# A helical minibinder on a YbjN domain

The surface covered by this 69-residue minibinder belonged to a YbjN domain-containing protein from Actinomycetota. It comprised a stretch of β-sheet bearing aromatic and charged side chains, a partly hydrophobic helix, and neighboring loops rich in proline and charged residues.

Target sequence: MTPQDALRLLTATTTRWVGDPESDVVWAGEHDGLWGIRMAQRVRDFTTVWFDVGERTVGFETYLLPDPPHGHEAVYRMSLRRNWSSWPVAIAMDRSSDLYVKGRIPLSVLDEEAIDGAVGAVYELVELTFRTLVDVGFRKPVRER

Starting binder: QSEAEEIAEYFARYLRRLISSSSSSSKEVTLSASSSGSLSLTVDVDVDNEKVQQALSIWDYLQKELKKR

This is the structural model for those sequences.
């Protein structure tokens, strides 16, 4: 499959989810050369997944958490423990120490099921981790009271 | 300095850094307190940056959680 075929499949699949009453996706569209979808979430207001169609893979990512003011050991430990069983996604850190959920799909196996599975994995990992990571990274530990 | 003030100052710095990296003025982020002591963060620009939107959402969540104590 070519990058253009991959982009057509991705846009058709995700656009069909917008307006489906059983779907959490509320928006799909292009921004700055990347295809994006936005979905409502329970633990936070929204999650936006950005897709980057390359020559051999589709990369996808969402912003999870700013570099928190404290609790870094616990935040990183929890993230690494979640990565043990979060395939096909992982929590990763950029050069500014902001945290993301990221993954890749090879073009050779790209289909609607793979796209749905990737988005679902992002949704689930954010649901499982967001509130705890925010609490640990931004609120003072209970033992300090 | 209270926990709420520490969190507010962190988000003000974080947001200014994000907006400054897009070559916008850092003056577009204001941290203020009401007469009752409530803290607010204001972004004085039309921002479509997802990180800014998420940071403000986390700030709002944390403010609500701190009021429960």
């Amino acid at each position: 499959m070519t990058p253009q075929d991959a982009l057509r499949l991705l846009t058709a699949t995700t656009t069909r989810w917008v307006g489906d009453p059983e779907s959490d996706v509320v928006w799909a569209g292009e921004h700055d050369g990347l295809w994006g979808i936005r979905m409502a979430q329970r633990v936070r207001d929204f999650t936006t997944v950005w897709f980057d169609v390359g020559e051999r893979t589709v990369g996808f990512e969402t912003y999870l958490l700013p570099d928190p003011p404290h609790g870094h050991e616990a935040v990183y430990r929890m993230s690494l423990r979640r990565n043990w069983s979060s395939w096909p996604v992982a929590i990763a850190m950029d050069r500014s120490s902001d945290l993301y959920v990221k993954g890749r799909i090879p073009l050779s196996v790209l289909d609607e099921e793979a796209i749905d599975g990737a988005v679902g994995a992002v949704y689930e990992l954010v649901e499982l981790t967001f509130r705890t990571l925010v609490d640990v990274g931004f609120r003072k530990p209970v033992r300090e009271r | 300095q209270s926990e709420a003030e520490e969190i507010a100052e962190y988000f003000a710095r974080y947001l200014r850094r994000l907006i400054s990296s897009s070559s916008s003025s850092s003056k577009e982020v204001t941290l203020s307190a009401s007469s009752s002591g409530s803290l607010s963060l204001t972004v004085d620009v039309d921002v479509d940056n997802e990180k800014v939107q998420q940071a403000l959402s986390i700030w709002d969540y944390l403010q609500k959680e701190l009021k429960k104590r």

The binder's first helix lay against target P66 to P69, F138 and K140, while its second ran from the sheet around R38 and F46 to the helix around V134. Each mutant was made from the running best, initially this starting design, and compared with it. All structures and outcomes came from computation, with no assay behind them.

## The sheet around target R38

The first mutant, E50D with Q53D, improved predicted binding. Binder E50 had touched target T48 and W50, and binder Q53 had hydrogen-bonded to target R38. Both aspartates now formed salt bridges with that arginine, suggesting that short acids suited its positive charge, although binder K51 lost its bridge to target D94. This became the running best.

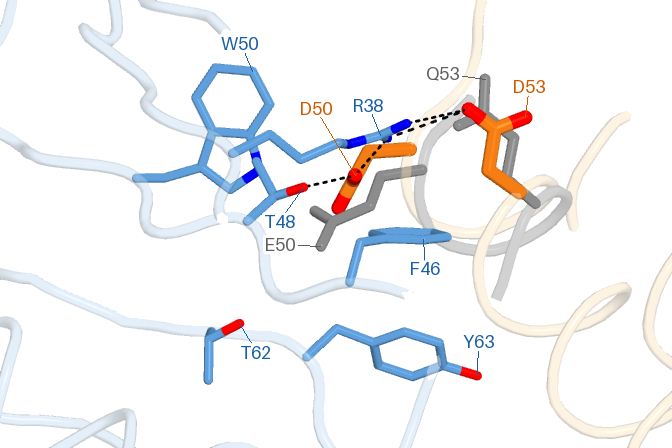
E50D and Q53D near target R38, F46, T48 and W50, with old side chains gray, new ones orange and target residues blue. Here and below, any dashes link polar atoms that lie close in one sampled model; the text goes by what most predictions agree on, which may be fewer bonds.

Combining E6R, R17I, K51T and D53G was predicted to be strongly deleterious. No reliable complex emerged, leaving the cause uncertain, but the changes removed the side chains that had paired with target K140, D98 and R38.

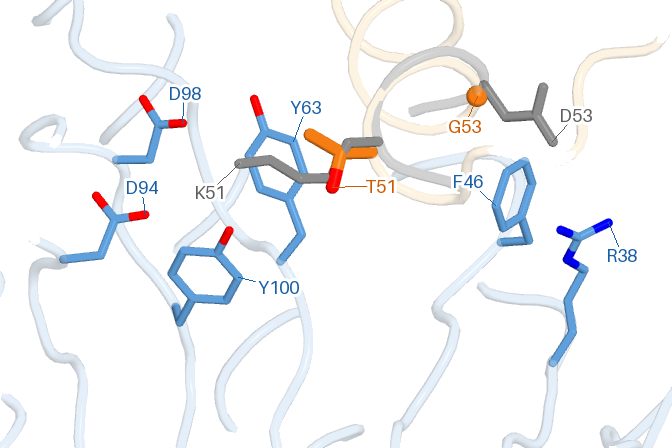
K51T and D53G with target R38, F46, Y63, D98 and Y100.

## The central hydrophobic patch and its borders

I58V with L66F was expected to hurt. The smaller valine still touched target F130 and V134 but no longer reached P66, while binder position 66 remained at the fringe of target R139. Binder S57 also lost its hydrogen bond to target D45, so no single cause stood out.

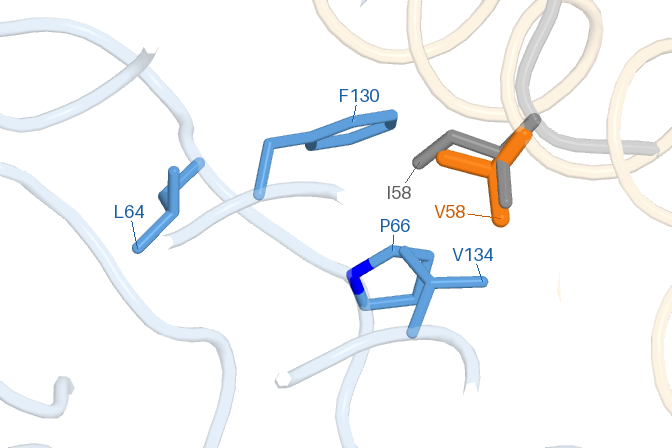
I58V with target P66, F130 and V134.

With E3W, R17S, Q54Y and L62F, predicted binding fell sharply. The tyrosine kept the glutamine's neighbors but moved its hydrogen bond from the backbone of target F46 to that of T48. Binder F62 retained only target F138, losing V134 and R139. The tryptophan touched more of the target, but binder E6 lost its salt bridge to target K140. These aromatic rings may have been too bulky.

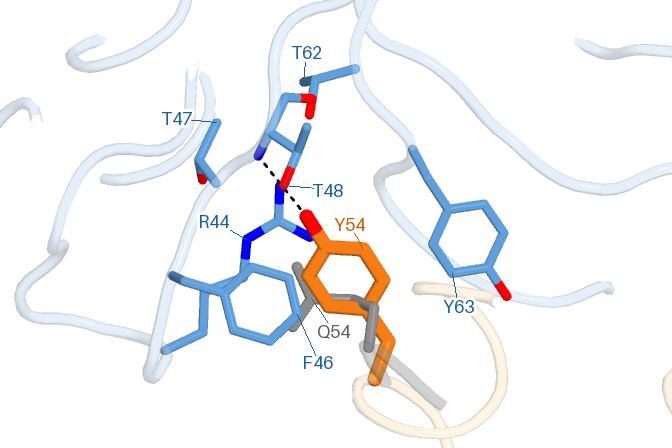
Q54Y with target R44, F46, T48 and Y63.

The mutant carrying I19F, E28T, D53K and S57N had reduced predicted binding. Binder positions 19 and 28 made no lasting target contact, and the asparagine preserved serine's hydrogen bond to target D45. Charge reversal was the likeliest cause, since lysine put a positive group beside target R38 where a salt bridge had been.

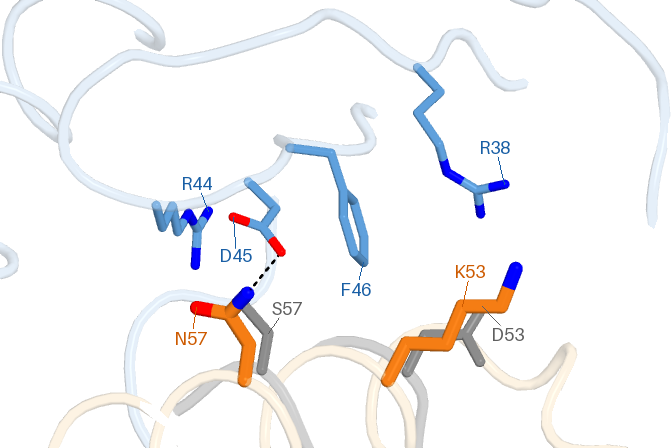
D53K and S57N with target R38, D45 and F46.

## The loops beside the first helix

E6R and Y10R together were predicted to be deleterious. Binder position 6 gave up its salt bridge to target K140. Binder R10 gained one with target D67 but lost the tyrosine's contacts with P68 and F138, and neighboring binder F11 also left target F138. The new charge pair apparently did not make up for these losses.

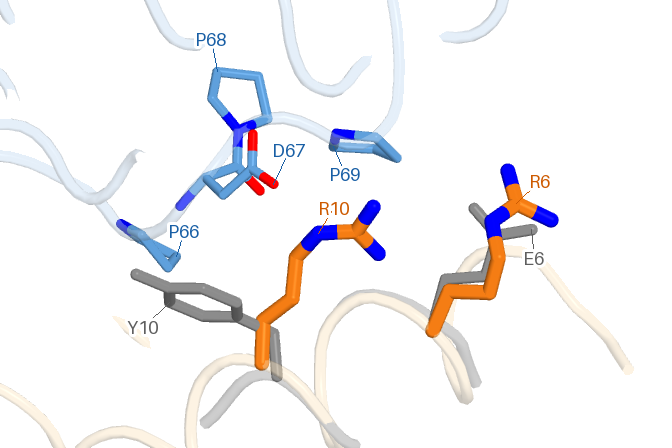
Y10R and E6R near target P66, D67, P68 and P69, with the old binder laid onto the new pose.

The set E6F, F11V, R17E and E65D was expected to hurt greatly, and its binding mode could not be modelled with confidence. Binder E6 had paired with target K140, and binder F11 had rested against target P66 and F138, a span that valine might have failed to fill.

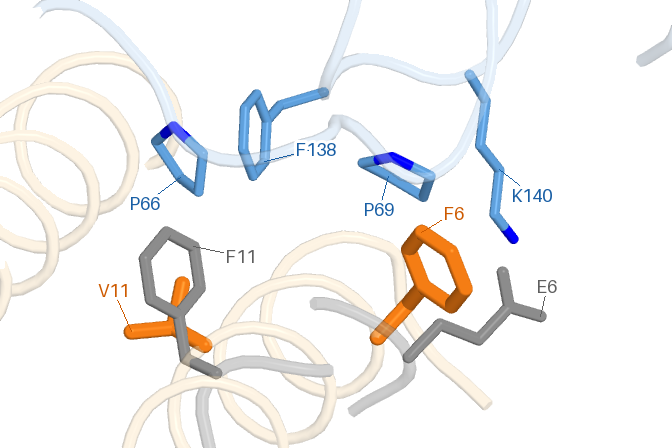
E6F and F11V with target P66, P69, F138 and K140.

## Side chains facing the sheet and the target helix

Two glycines, S57G and L66G, lowered predicted binding. The first removed the hydrogen bond to target D45, while the second only grazed target R139, as leucine had. Glycine's flexibility may also have destabilized the binder's second helix.

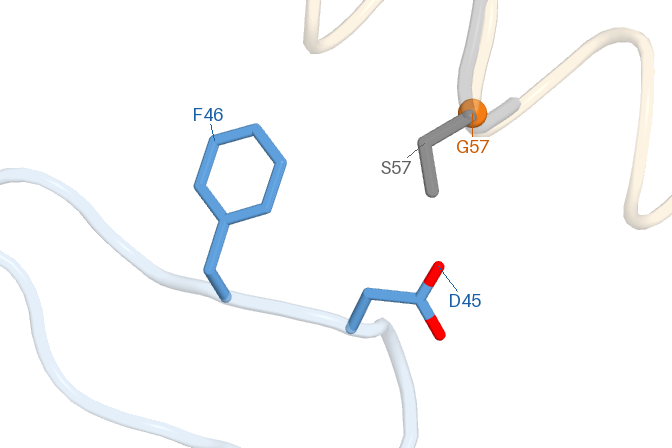
S57G with target D45 and F46.

For D50G with Y61F, the prediction was strongly deleterious. Glycine gave up the salt bridge to target R38 and the contacts with T48 and W50. Phenylalanine stayed against the target helix but lacked the hydroxyl that had bonded to target D135. Either lost polar anchor could have been responsible.

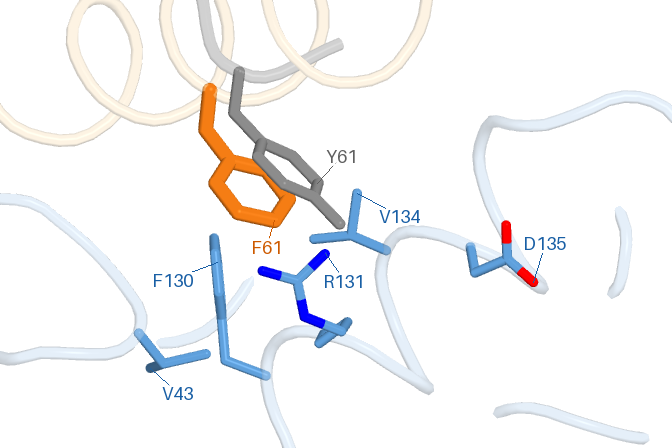
Y61F with target F130, R131, V134 and D135.

E3M, F11I, K51S and Y61F together greatly reduced predicted binding and yielded no dependable structure. The replaced side chains had engaged target K140, F138, D98 and D135, respectively, so the damage could not be traced to one site.

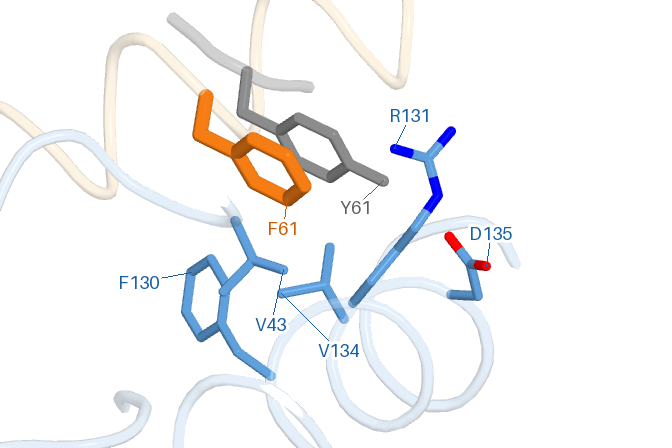
Y61F near target R131, V134 and D135.

E6Y with D53F was expected to hurt substantially. The tyrosine lay against target P69, H70 and K140, and the phenylalanine against target F46, but each replaced a salt bridge. Binder D50 lost its bridge to target R38 as well, leaving that arginine without either acid. Added aromatic surface seemed a poor substitute for charge pairing.

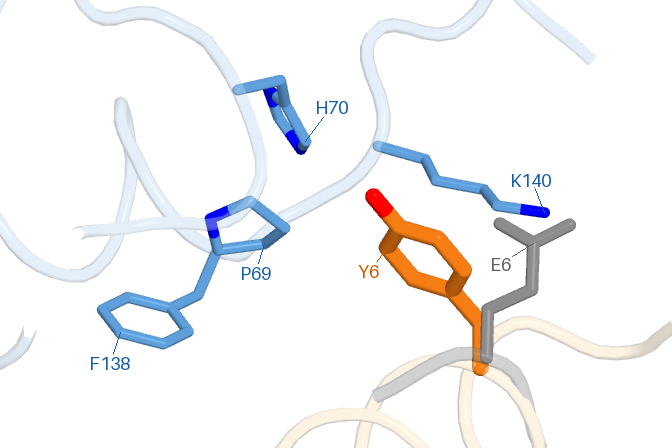
E6Y with target P69, H70 and K140.

## Along the second helix

S57L, I58A, L66I and R69E were jointly predicted to be beneficial. Leucine traded serine's hydrogen bond for contact with target R44, D45 and F46, while alanine kept only target F130. Binder I66 settled against target R139, and binder E69, replacing an arginine with no stable partner, formed salt bridges with target R139 and R145. Charge matching and broader packing plausibly contributed, though no change was isolated. Binder E6 lost its bridge to target K140, which was thus dispensable here. This mutant became the running best.

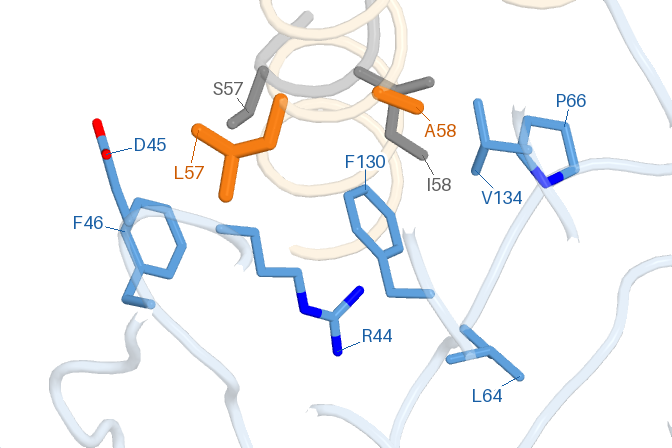
I58A and S57L with target R44, D45, F46, P66, F130 and V134.

Predicted binding was reduced by D50E with A58M. Methionine reached target P66, V134 and F138 in addition to F130, but binder E50 and D53 both lacked the earlier salt bridges to target R38. The longer side chains may have disturbed the fit, despite the extra hydrophobic contact.

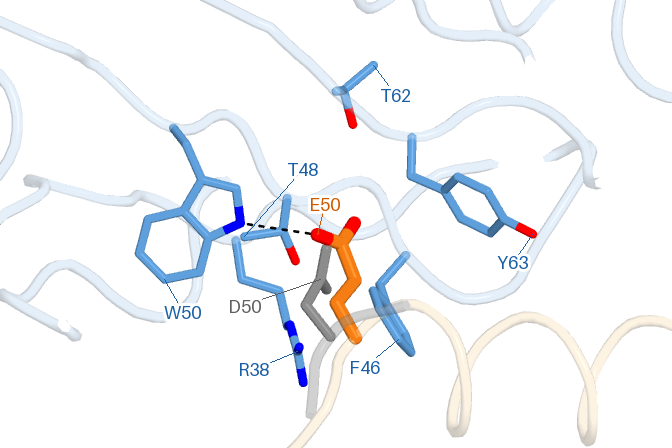
D50E with target R38, T48 and W50.

## The binder's outer surface and the edges of the sheet

S21E with A33S was predicted to be neutral. Neither binder position touched the target consistently before or after, which probably explained the tolerance. The changes were not carried forward.

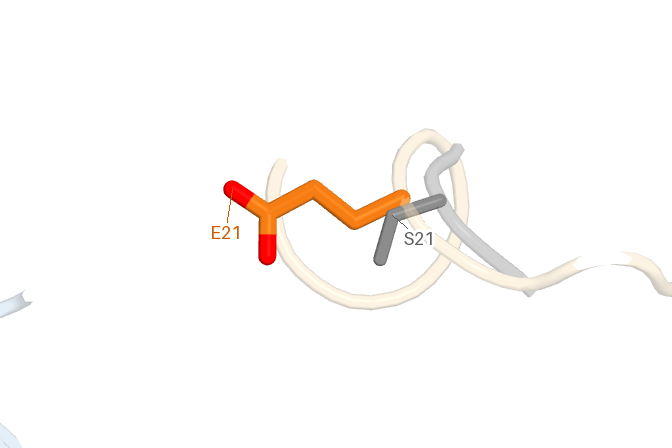
S21E, with no target residue close enough to be drawn.

Y14H paired with D50E was expected to hurt. Histidine preserved the hydrogen bonds to target Y63 and D98, and this time glutamate kept the bridge to target R38, though not the hydrogen bond to W50. Binder D53 lost contact with target F46, and binder Q54 its bond to target R44. Both mutants with D50E fared worse, hinting that the acid's length mattered.

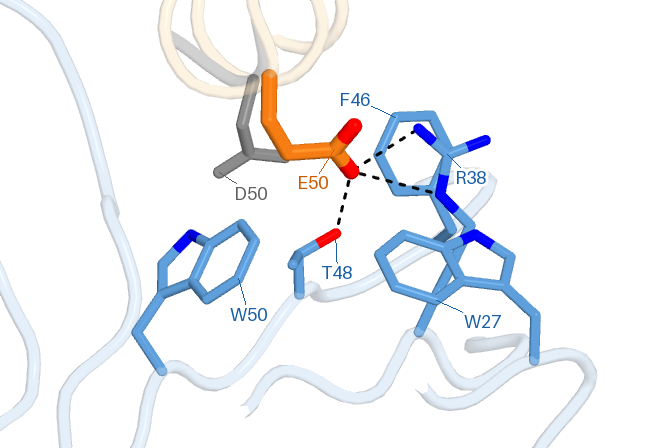
D50E with target R38, F46, T48 and W50.

A large drop in predicted binding followed E3Q, D50H, L62I and E69P. The binder shifted, with its histidine now against target H31, D32 and W50, and its isoleucine touching target P66 instead of R139. Replacing the acids removed their salt bridges to target R38, R139 and R145, probably loosening both ends of the interface.

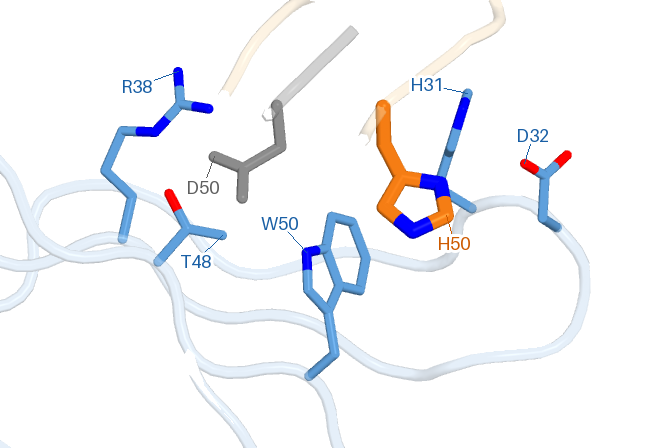
D50H with target H31, D32, R38 and W50.

Y14T with D48N left predicted binding essentially unchanged. Threonine kept contact with target P66 but lost the hydrogen bonds to Y63 and D98, while asparagine made fuller contact with target H31. Binder R17 gained a salt bridge to target D98, perhaps compensating. The running best stood.

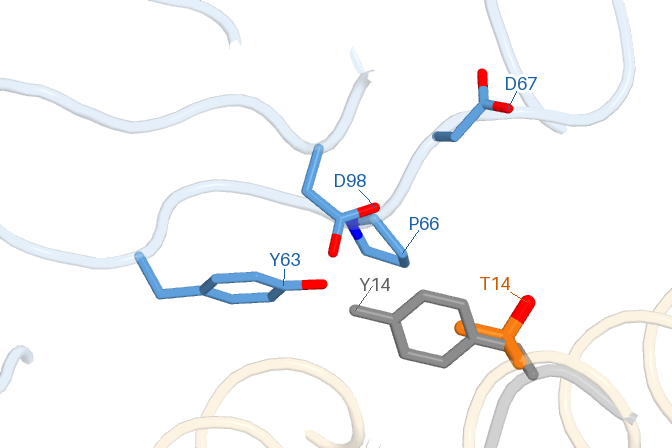
Y14T with target Y63, P66, D67 and D98.

## The whole interface

The best design overall carried E50D, Q53D, S57L, I58A, L66I and R69E. Its predicted binding was greatly improved over the start, and its interface was modelled with confidence.

Final binder: QSEAEEIAEYFARYLRRLISSSSSSSKEVTLSASSSGSLSLTVDVDVDNDKVDQALLAWDYLQKEIKKE

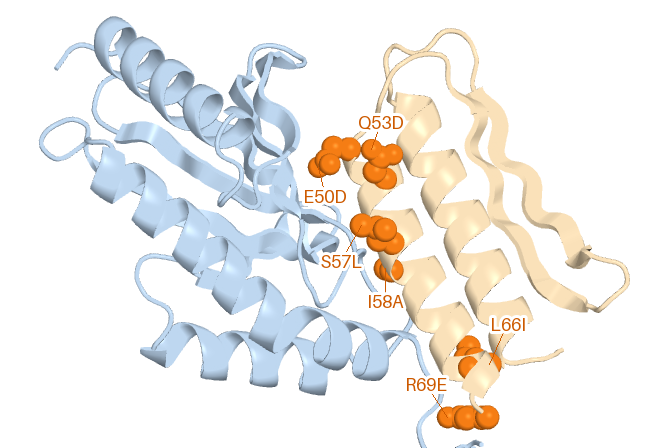
The final complex, with the target pale blue, the binder pale orange and side chains differing from the start as orange spheres.

The predictions favored acids facing the target's arginines: aspartates at binder positions 50 and 53 for R38, and glutamates at 3 and 69 for R139, the latter also reaching R145. Between these ends, they favored hydrophobic cover, with binder I7, Y10, F11 and L62 around target F138, binder L57 against target F46, and binder I66 against target R139. Alanine sufficed at binder position 58 in that setting. Binder Y61 combined ring packing with a hydrogen bond to target D135, while binder K51 and Q54 supplied polar contacts to the sheet. Binder positions 14, 21 and 33 appeared more tolerant.

Because changes always came in groups, these preferences remained inferences. The predictions disfavored mutants that lengthened, removed or reversed the aspartates beside target R38, put glycine in the second helix, dropped the hydroxyl of binder Y61, or traded salt bridges for aromatic bulk.